The target is a CHRD domain-containing protein from Streptomyces.

Target sequence: MRVSTAAATAALGAAALLASTAGTATAAPAAPADPVGGHGTHLVLLDGAQEVPGPGDPDGTGRFLYRISHGKLCYKLSVENVAPPTAAHIHIGQSGEAGPVIVTLNTPPENGSSSGCIRAQRTQTEANASTVLTYWELQGIKQNPFFFYTNVHNAQFPAGAVRGQL

Starting nanobody, numbered sequentially along the chain: QVQLVESGGGLVQAGGSLRLSCAASGFTVSRYIMTWYRQAPGKEREWVAAIFPGGIFTHYADSVKGRFTISRDNAKNTVYLQMNSLKPEDTAVYYCNVKFKEGGGPLRAYWGQGTQVTVSA

This is the structural model for those sequences.
């Protein structure tokens, strides 16, 4: 599978400008669409210094890419330099505050990534509450992302190894 | 242990008003998104209103916007739903709800037993 960054980013290869019949962009991937690819994707950088109570992992980092469209939040969550993750969440809370979990994310592997889409639903049950967003939760994230954060937990940092505000 | 107890329902004529209460225990309502839902006979539960931490952030279903107001009293650990200009279509059991994770356990939705609101034509 090829990713459209390519060098695409040909942009970067600004230097490559010389020969610009330059329409030599890297081909887009042919595999199933990246769940967070395209316009309107947001990047969140995670680290341990942002955790509260903290600090979290001094060496750990993470990236959370997300996009909200068609009543769902789709994401890719990756981590590096953390002990094996045990959970990942979106919480409500502003920078410098710890707050409650509102939805569970697919836990990334150590030095790897996870992805998924969470549909907002009008109906929640006891069985699905952890895996769906309410309509109001999704609207809150869309309209006021800075009131929310994502984080990754592990045994070494049960309160959270790495965190980033949306 | 998380508990939610709704009260304040009853029978009222169309155009009337009611105030529902949701008394919470086992957690602090001001730190959580607190939500009212309702369920009419034979229908799925539907969202009515939500209030976010900090109190300044509220959302309403289109069908109740302008008629219902969600609020809370942090000293009483209680959430309210003021319902004005009630219509027969508002007839339902009303539930308050919170998503809460106890320690290392799973994130769960907690509901009260509900309070019946009946609006007569």
């Amino acid at each position: 599978m090829r990713v459209s960054t390519a060098a695409a980013t040909a942009a970067l290869g600004a230097a490559a400008l010389l020969a610009s019949t330059a329409g030599t962009a890297t081909a887009a991937p042919a595999a199933p669409a990246d769940p967070v690819g395209g316009h309107g994707t947001h990047l969140v950088l995670l680290d341990g210094a942002q955790e509260v109570p903290g600090p979290g992992d001094p060496d750990g980092t993470g990236r959370f890419l997300y996009r909200i469209s068609h009543g769902k939040l789709c994401y890719k969550l990756s981590v590096e330099n953390v002990a094996p993750p045990t959970a990942a969440h979106i919480h409500i809370g502003q920078s410098g505050e710890a707050g409650p979990v509102i939805v569970t994310l697919n836990t990334p592997p150590e030095n790897g990534s996870s992805s998924g889409c969470i549909r907002a639903q009008r109906t929640q049950t006891e069985a699905n509450a952890s895996t769906v967003l309410t309509y109001w939760e999704l609207q809150g994230i869309k309209q006021n992302p800075f009131f929310f954060y994502t984080n990754v937990h592990n045994a070494q940092f049960p309160a959270g190894a790495v965190r980033g505000q949306l | 242990q998380v508990q939610l107890v709704e009260s304040g329902g009853g029978l009222v004529q169309a155009g009337g008003s009611l105030r529902l209460s949701c008394a919470a225990s086992g957690f602090t309502v001001s730190r959580y998104i607190m939500t009212w839902y309702r369920q009419a006979p034979g229908k799925e539960r539907e969202w009515v209103a939500a209030i976010f931490p900090g109190g300044i952030f509220t959302h309403y279903a289109d069908s109740v916007k302008g008629r219902f107001t969600i609020s809370r009293d942090n000293a009483k650990n209680t959430v309210y739903l003021q319902m004005n200009s009630l219509k027969p279509e508002d007839t339902a059991v009303y539930y308050c709800n919170v998503k809460f994770k106890e320690g290392g356990g799973p994130l769960r939705a907690y509901w009260g037993q509900g309070t019946q609101v009946t609006v007569s034509a």

All structures and binding effects described here are computed, not measured.

The first step mutates the binder at A50P/L107V. In CDR2, A50 rests against target W136, while L107 in CDR3 covers target V101, I102 and S130. Predicted affinity decreases sharply, so the starting design remains the template, the best design so far. P50 still meets W136, but the shorter V107 loses I102 and the binder shifts. This step alone cannot assign the loss to either mutation.

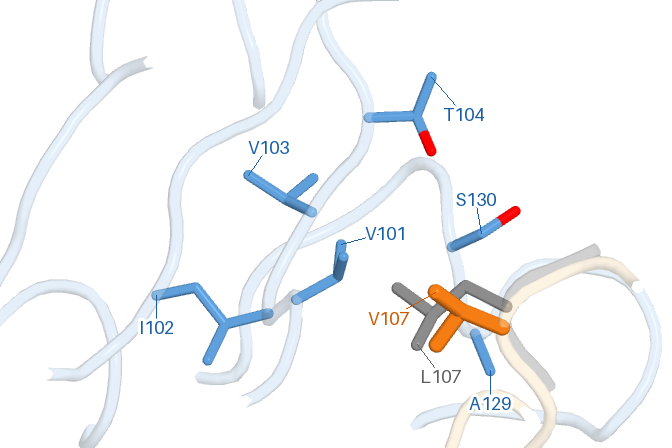
L107V near target V101, I102 and S130, with the old side chain gray, the new one orange and target residues blue. In every panel, a dashed line is a polar contact in that particular model; a bond that most other predictions lack is treated as absent in the text.

P53G/H59T/L107W alters the same leucine and two CDR2 residues, P53 beside target I92 and H59 beside target W136. The variant is modelled to bind far less tightly than the template. No reliable binding geometry emerges, so contacts cannot explain the result.

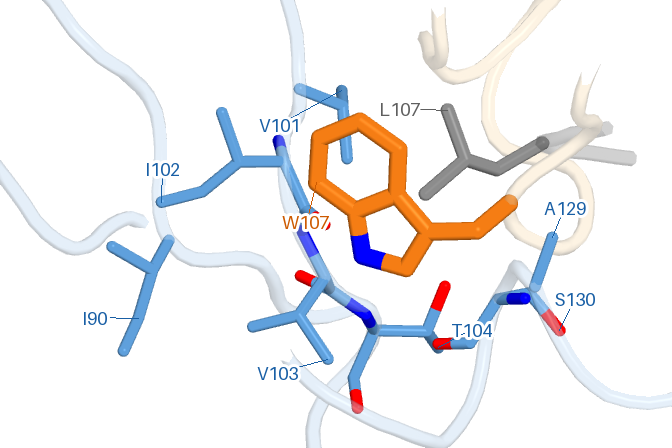
L107W, overlaid on the template's pose, near target V101, I102 and S130.

F100H replaces a CDR3 residue that has no persistent contact with the target. It is predicted to enhance affinity and joins the template. The histidine makes no lasting contact either, leaving the gain unexplained.

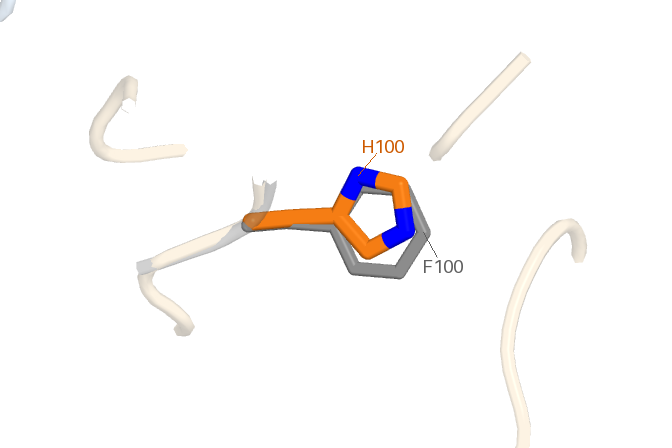
F100H, with no target residue close enough to draw.

T35M lengthens a CDR1 side chain that only grazes target W136. Its computed effect is to reduce binding, and the template keeps threonine. Methionine lies against target T134 and W136, so added contact is not enough; the space may suit a smaller residue.

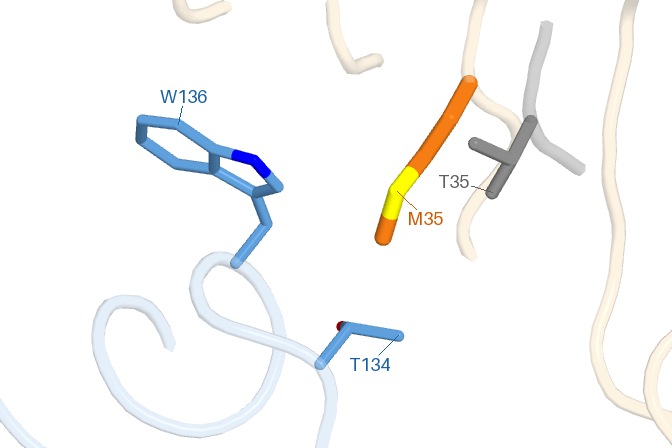
T35M beside target T134 and W136.

F57T removes a CDR2 ring that leans on target N144 and F147. The modelled interaction is strengthened, and this variant becomes the template. Threonine scarcely reaches N144, which suggests that the ring, as it was placed, contributed little.

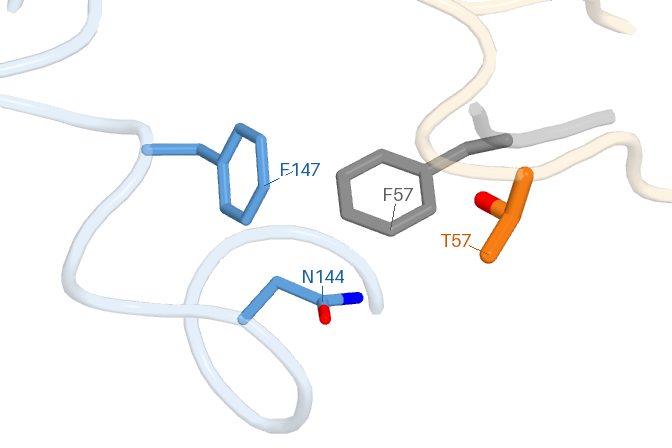
F57T beside target N144 and F147.

A50P/T57F substitutes the alanine next to target W136 and restores the ring where threonine skims target N144. The change helps predicted binding and is carried forward. P50 stays on W136, F57 now meets target W136 and Q139, and binder I56 gains a backbone hydrogen bond to N144. Since only A50P separates this design from the earlier F100H template, proline earns the credit, perhaps by constraining CDR2 so that the ring sits differently. In hindsight, L107V is the likelier liability in the first step.

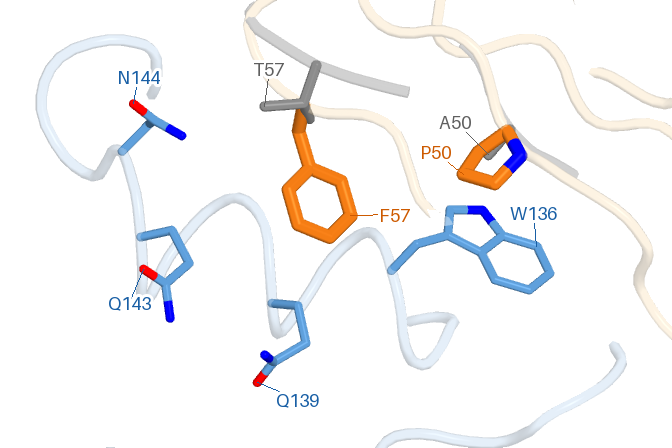
A50P/T57F near target W136, Q139 and N144.

F52V shrinks a CDR2 residue nestled among target I92, W136, G140 and F148. Expected affinity falls steeply relative to the template. Valine only brushes I92 and W136, and CDR1 contacts rearrange, with binder Y32 leaving target P100. Hydrophobic packing lost without adequate replacement is a plausible cause.

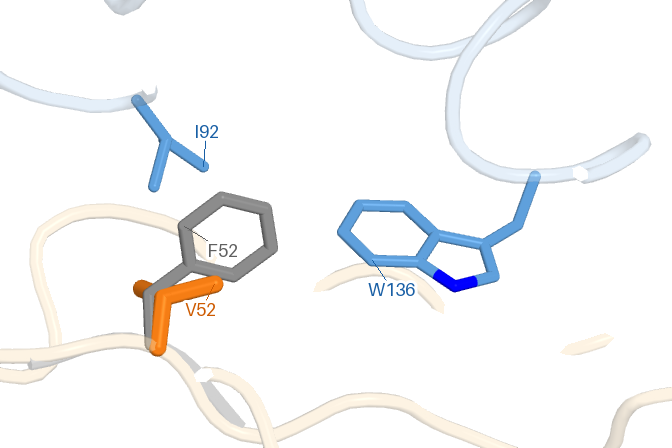
F52V near target I92 and W136, with the template overlaid on the new pose.

I33W/P53K/I56N changes I33 in CDR1 and P53, both touching target I92, along with I56, which contacts target F147 and N144. The complex is predicted to be much weaker than the template's. W33 reaches target I92, W136, E137 and F148, and K53 forms a salt bridge with target E97, but N56 lacks the backbone bond to N144 and binder F52 loses W136. The bulky tryptophan may displace existing packing, although its effect is not isolated.

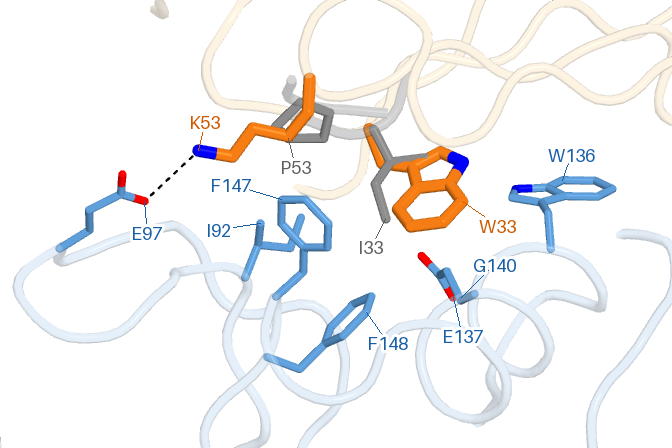
I33W and P53K among target I92, E97, W136 and F147.

Y32S/F52V/H59F combines mutations at Y32, which lies on target P100, at F52, in the hydrophobic patch around target I92 and W136, and at H59, now without a steady partner. The combination is predicted to enhance affinity and becomes the template. S32 makes no stable contact and V52 keeps only I92, but F59 spreads over the target's helical W136, Q139, G140 and Q143. Because F52V alone was strongly unfavorable, its effect evidently depends on its companions. Possibly the new ring at binder position 59 compensates for the one removed at 52.

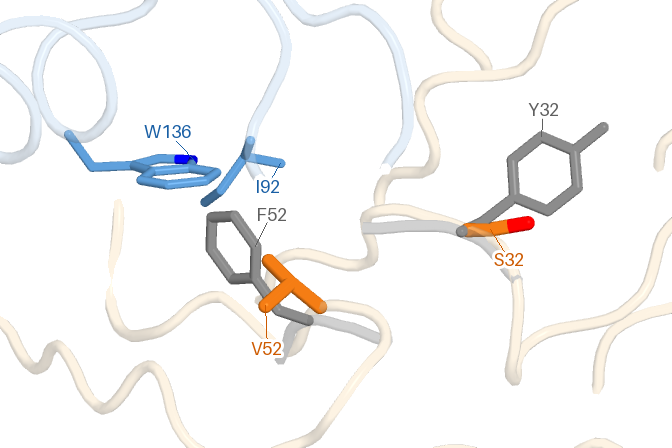
F52V and Y32S with target I92 and W136, the previous template overlaid on the new pose.

I33V/L107N/A109D acts on I33, now against target I92, P100 and W136; on L107, against target V101, I102, A129 and S130; and on A109 in CDR3, against target Q124. The computed result is a large reduction in binding. V33 retains only W136, while N107 and D109 hydrogen-bond to the backbones of V101 and Q124, respectively. These bonds probably fail to repay the lost nonpolar packing and the cost of stripping water from polar groups.

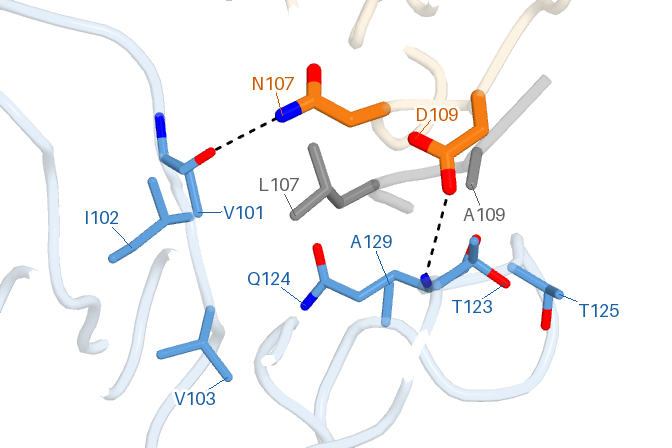
L107N and A109D near target V101, I102 and Q124.

L107Y alone replaces the leucine that spans target V101, I102, A129 and S130. The modelled interaction is essentially preserved, and the template stays unchanged. Tyrosine settles against target P100 and V101 and hydrogen-bonds to the V101 backbone, apparently an even trade.

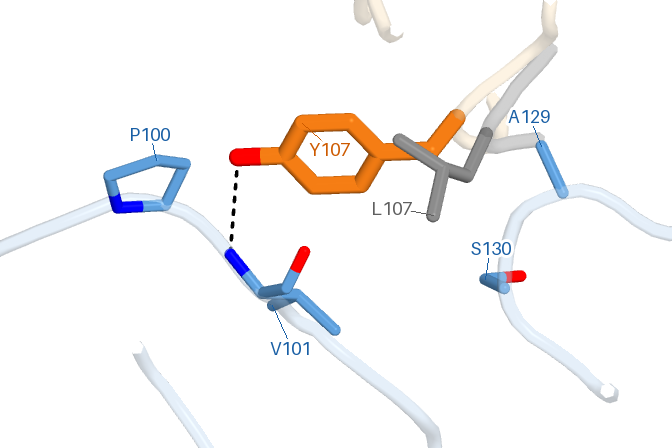
L107Y near target P100 and V101, with the template overlaid on the new pose.

I56M/F59Y/L107M changes that leucine again, together with I56, now at the fringe of target Q94 and F147, and F59 on the target's W136 helix. The change hurts predicted binding and is dropped. M56 meets Q94 and M107 keeps the leucine's partners, whereas Y59 gives up target Q139 and Q143 and hydrogen-bonds to target N144. The hydroxyl may draw the ring from a better position, but either methionine could also contribute.

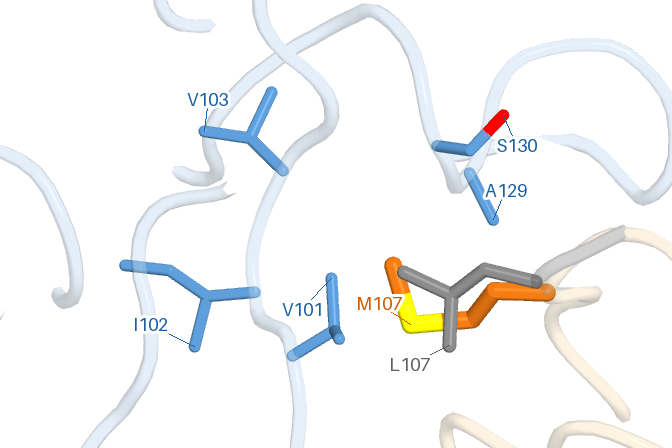
L107M among target V101, I102, A129 and S130.

P53L/I56N replaces the proline now touching target P100 and the isoleucine bordering target Q94 and F147. Computed affinity is roughly maintained, and the template is retained. L53 has no consistent partner and N56 only grazes target E97, suggesting that these side chains matter little at this stage.

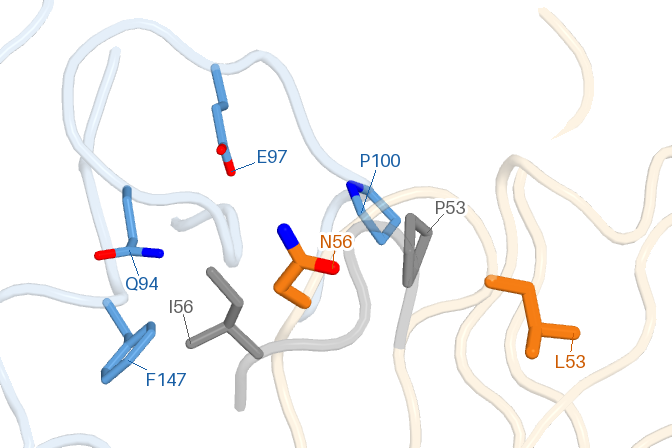
P53L/I56N near target Q94, E97, P100 and F147.

P53Q/F59N/L107W affects the binder's contacts with target P100, the W136 helix and the V101 region, respectively. The variant is expected to bind less tightly than the template. Q53 and N59 hydrogen-bond to the backbones of target A98 and W136, and W107 lies on target P100, V101 and S130. Losing the ring against the helix is a reasonable, though unisolated, explanation.

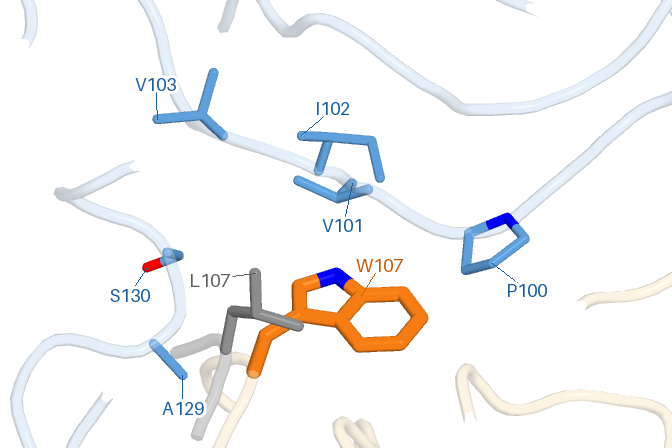
L107W near target P100, V101 and S130.

P50N exchanges the proline resting on target W136 for a polar residue. It is predicted to reduce affinity greatly. N50 still touches W136, but binder T35 loses its hydrogen bond to that residue, and binder F57 loses both W136 and target F148. This supports the inference that proline organizes its neighbors.

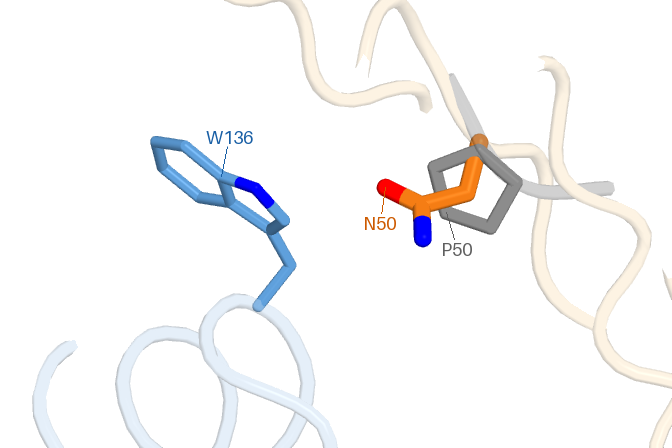
P50N beside target W136.

The best design is therefore Y32S/A50P/F52V/H59F/F100H, which has a confidently modelled interface and is predicted to bind far better than the starting nanobody.

Final sequence: QVQLVESGGGLVQAGGSLRLSCAASGFTVSRSIMTWYRQAPGKEREWVAPIVPGGIFTFYADSVKGRFTISRDNAKNTVYLQMNSLKPEDTAVYYCNVKHKEGGGPLRAYWGQGTQVTVSA

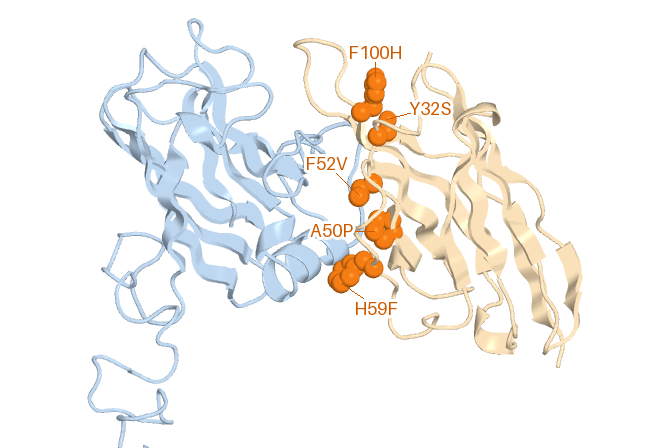
The final complex, with the target pale blue, the binder pale orange and side chains differing from the start as orange spheres.

For this target, the predictions favor a hydrophobic enclosure of W136 and nearby I92. The binder supplies it through I33, a small T35, framework W47, a rigid P50 and the rings of F57 and F59. Of these, proline has the clearest individual support, while valine at position 52 is favored only alongside Y32S/H59F. The target patch around V101 and I102 suits a sizeable, largely nonpolar residue at binder position 107, with leucine and tyrosine comparable. Binder K99 and R108 add salt bridges to target E137 and E126, although no mutation tests their value. The predictions argue against methionine at binder position 35, asparagine at 50, removing the ring at 52 without compensation, and trading nonpolar packing for small polar side chains at 59 or 107.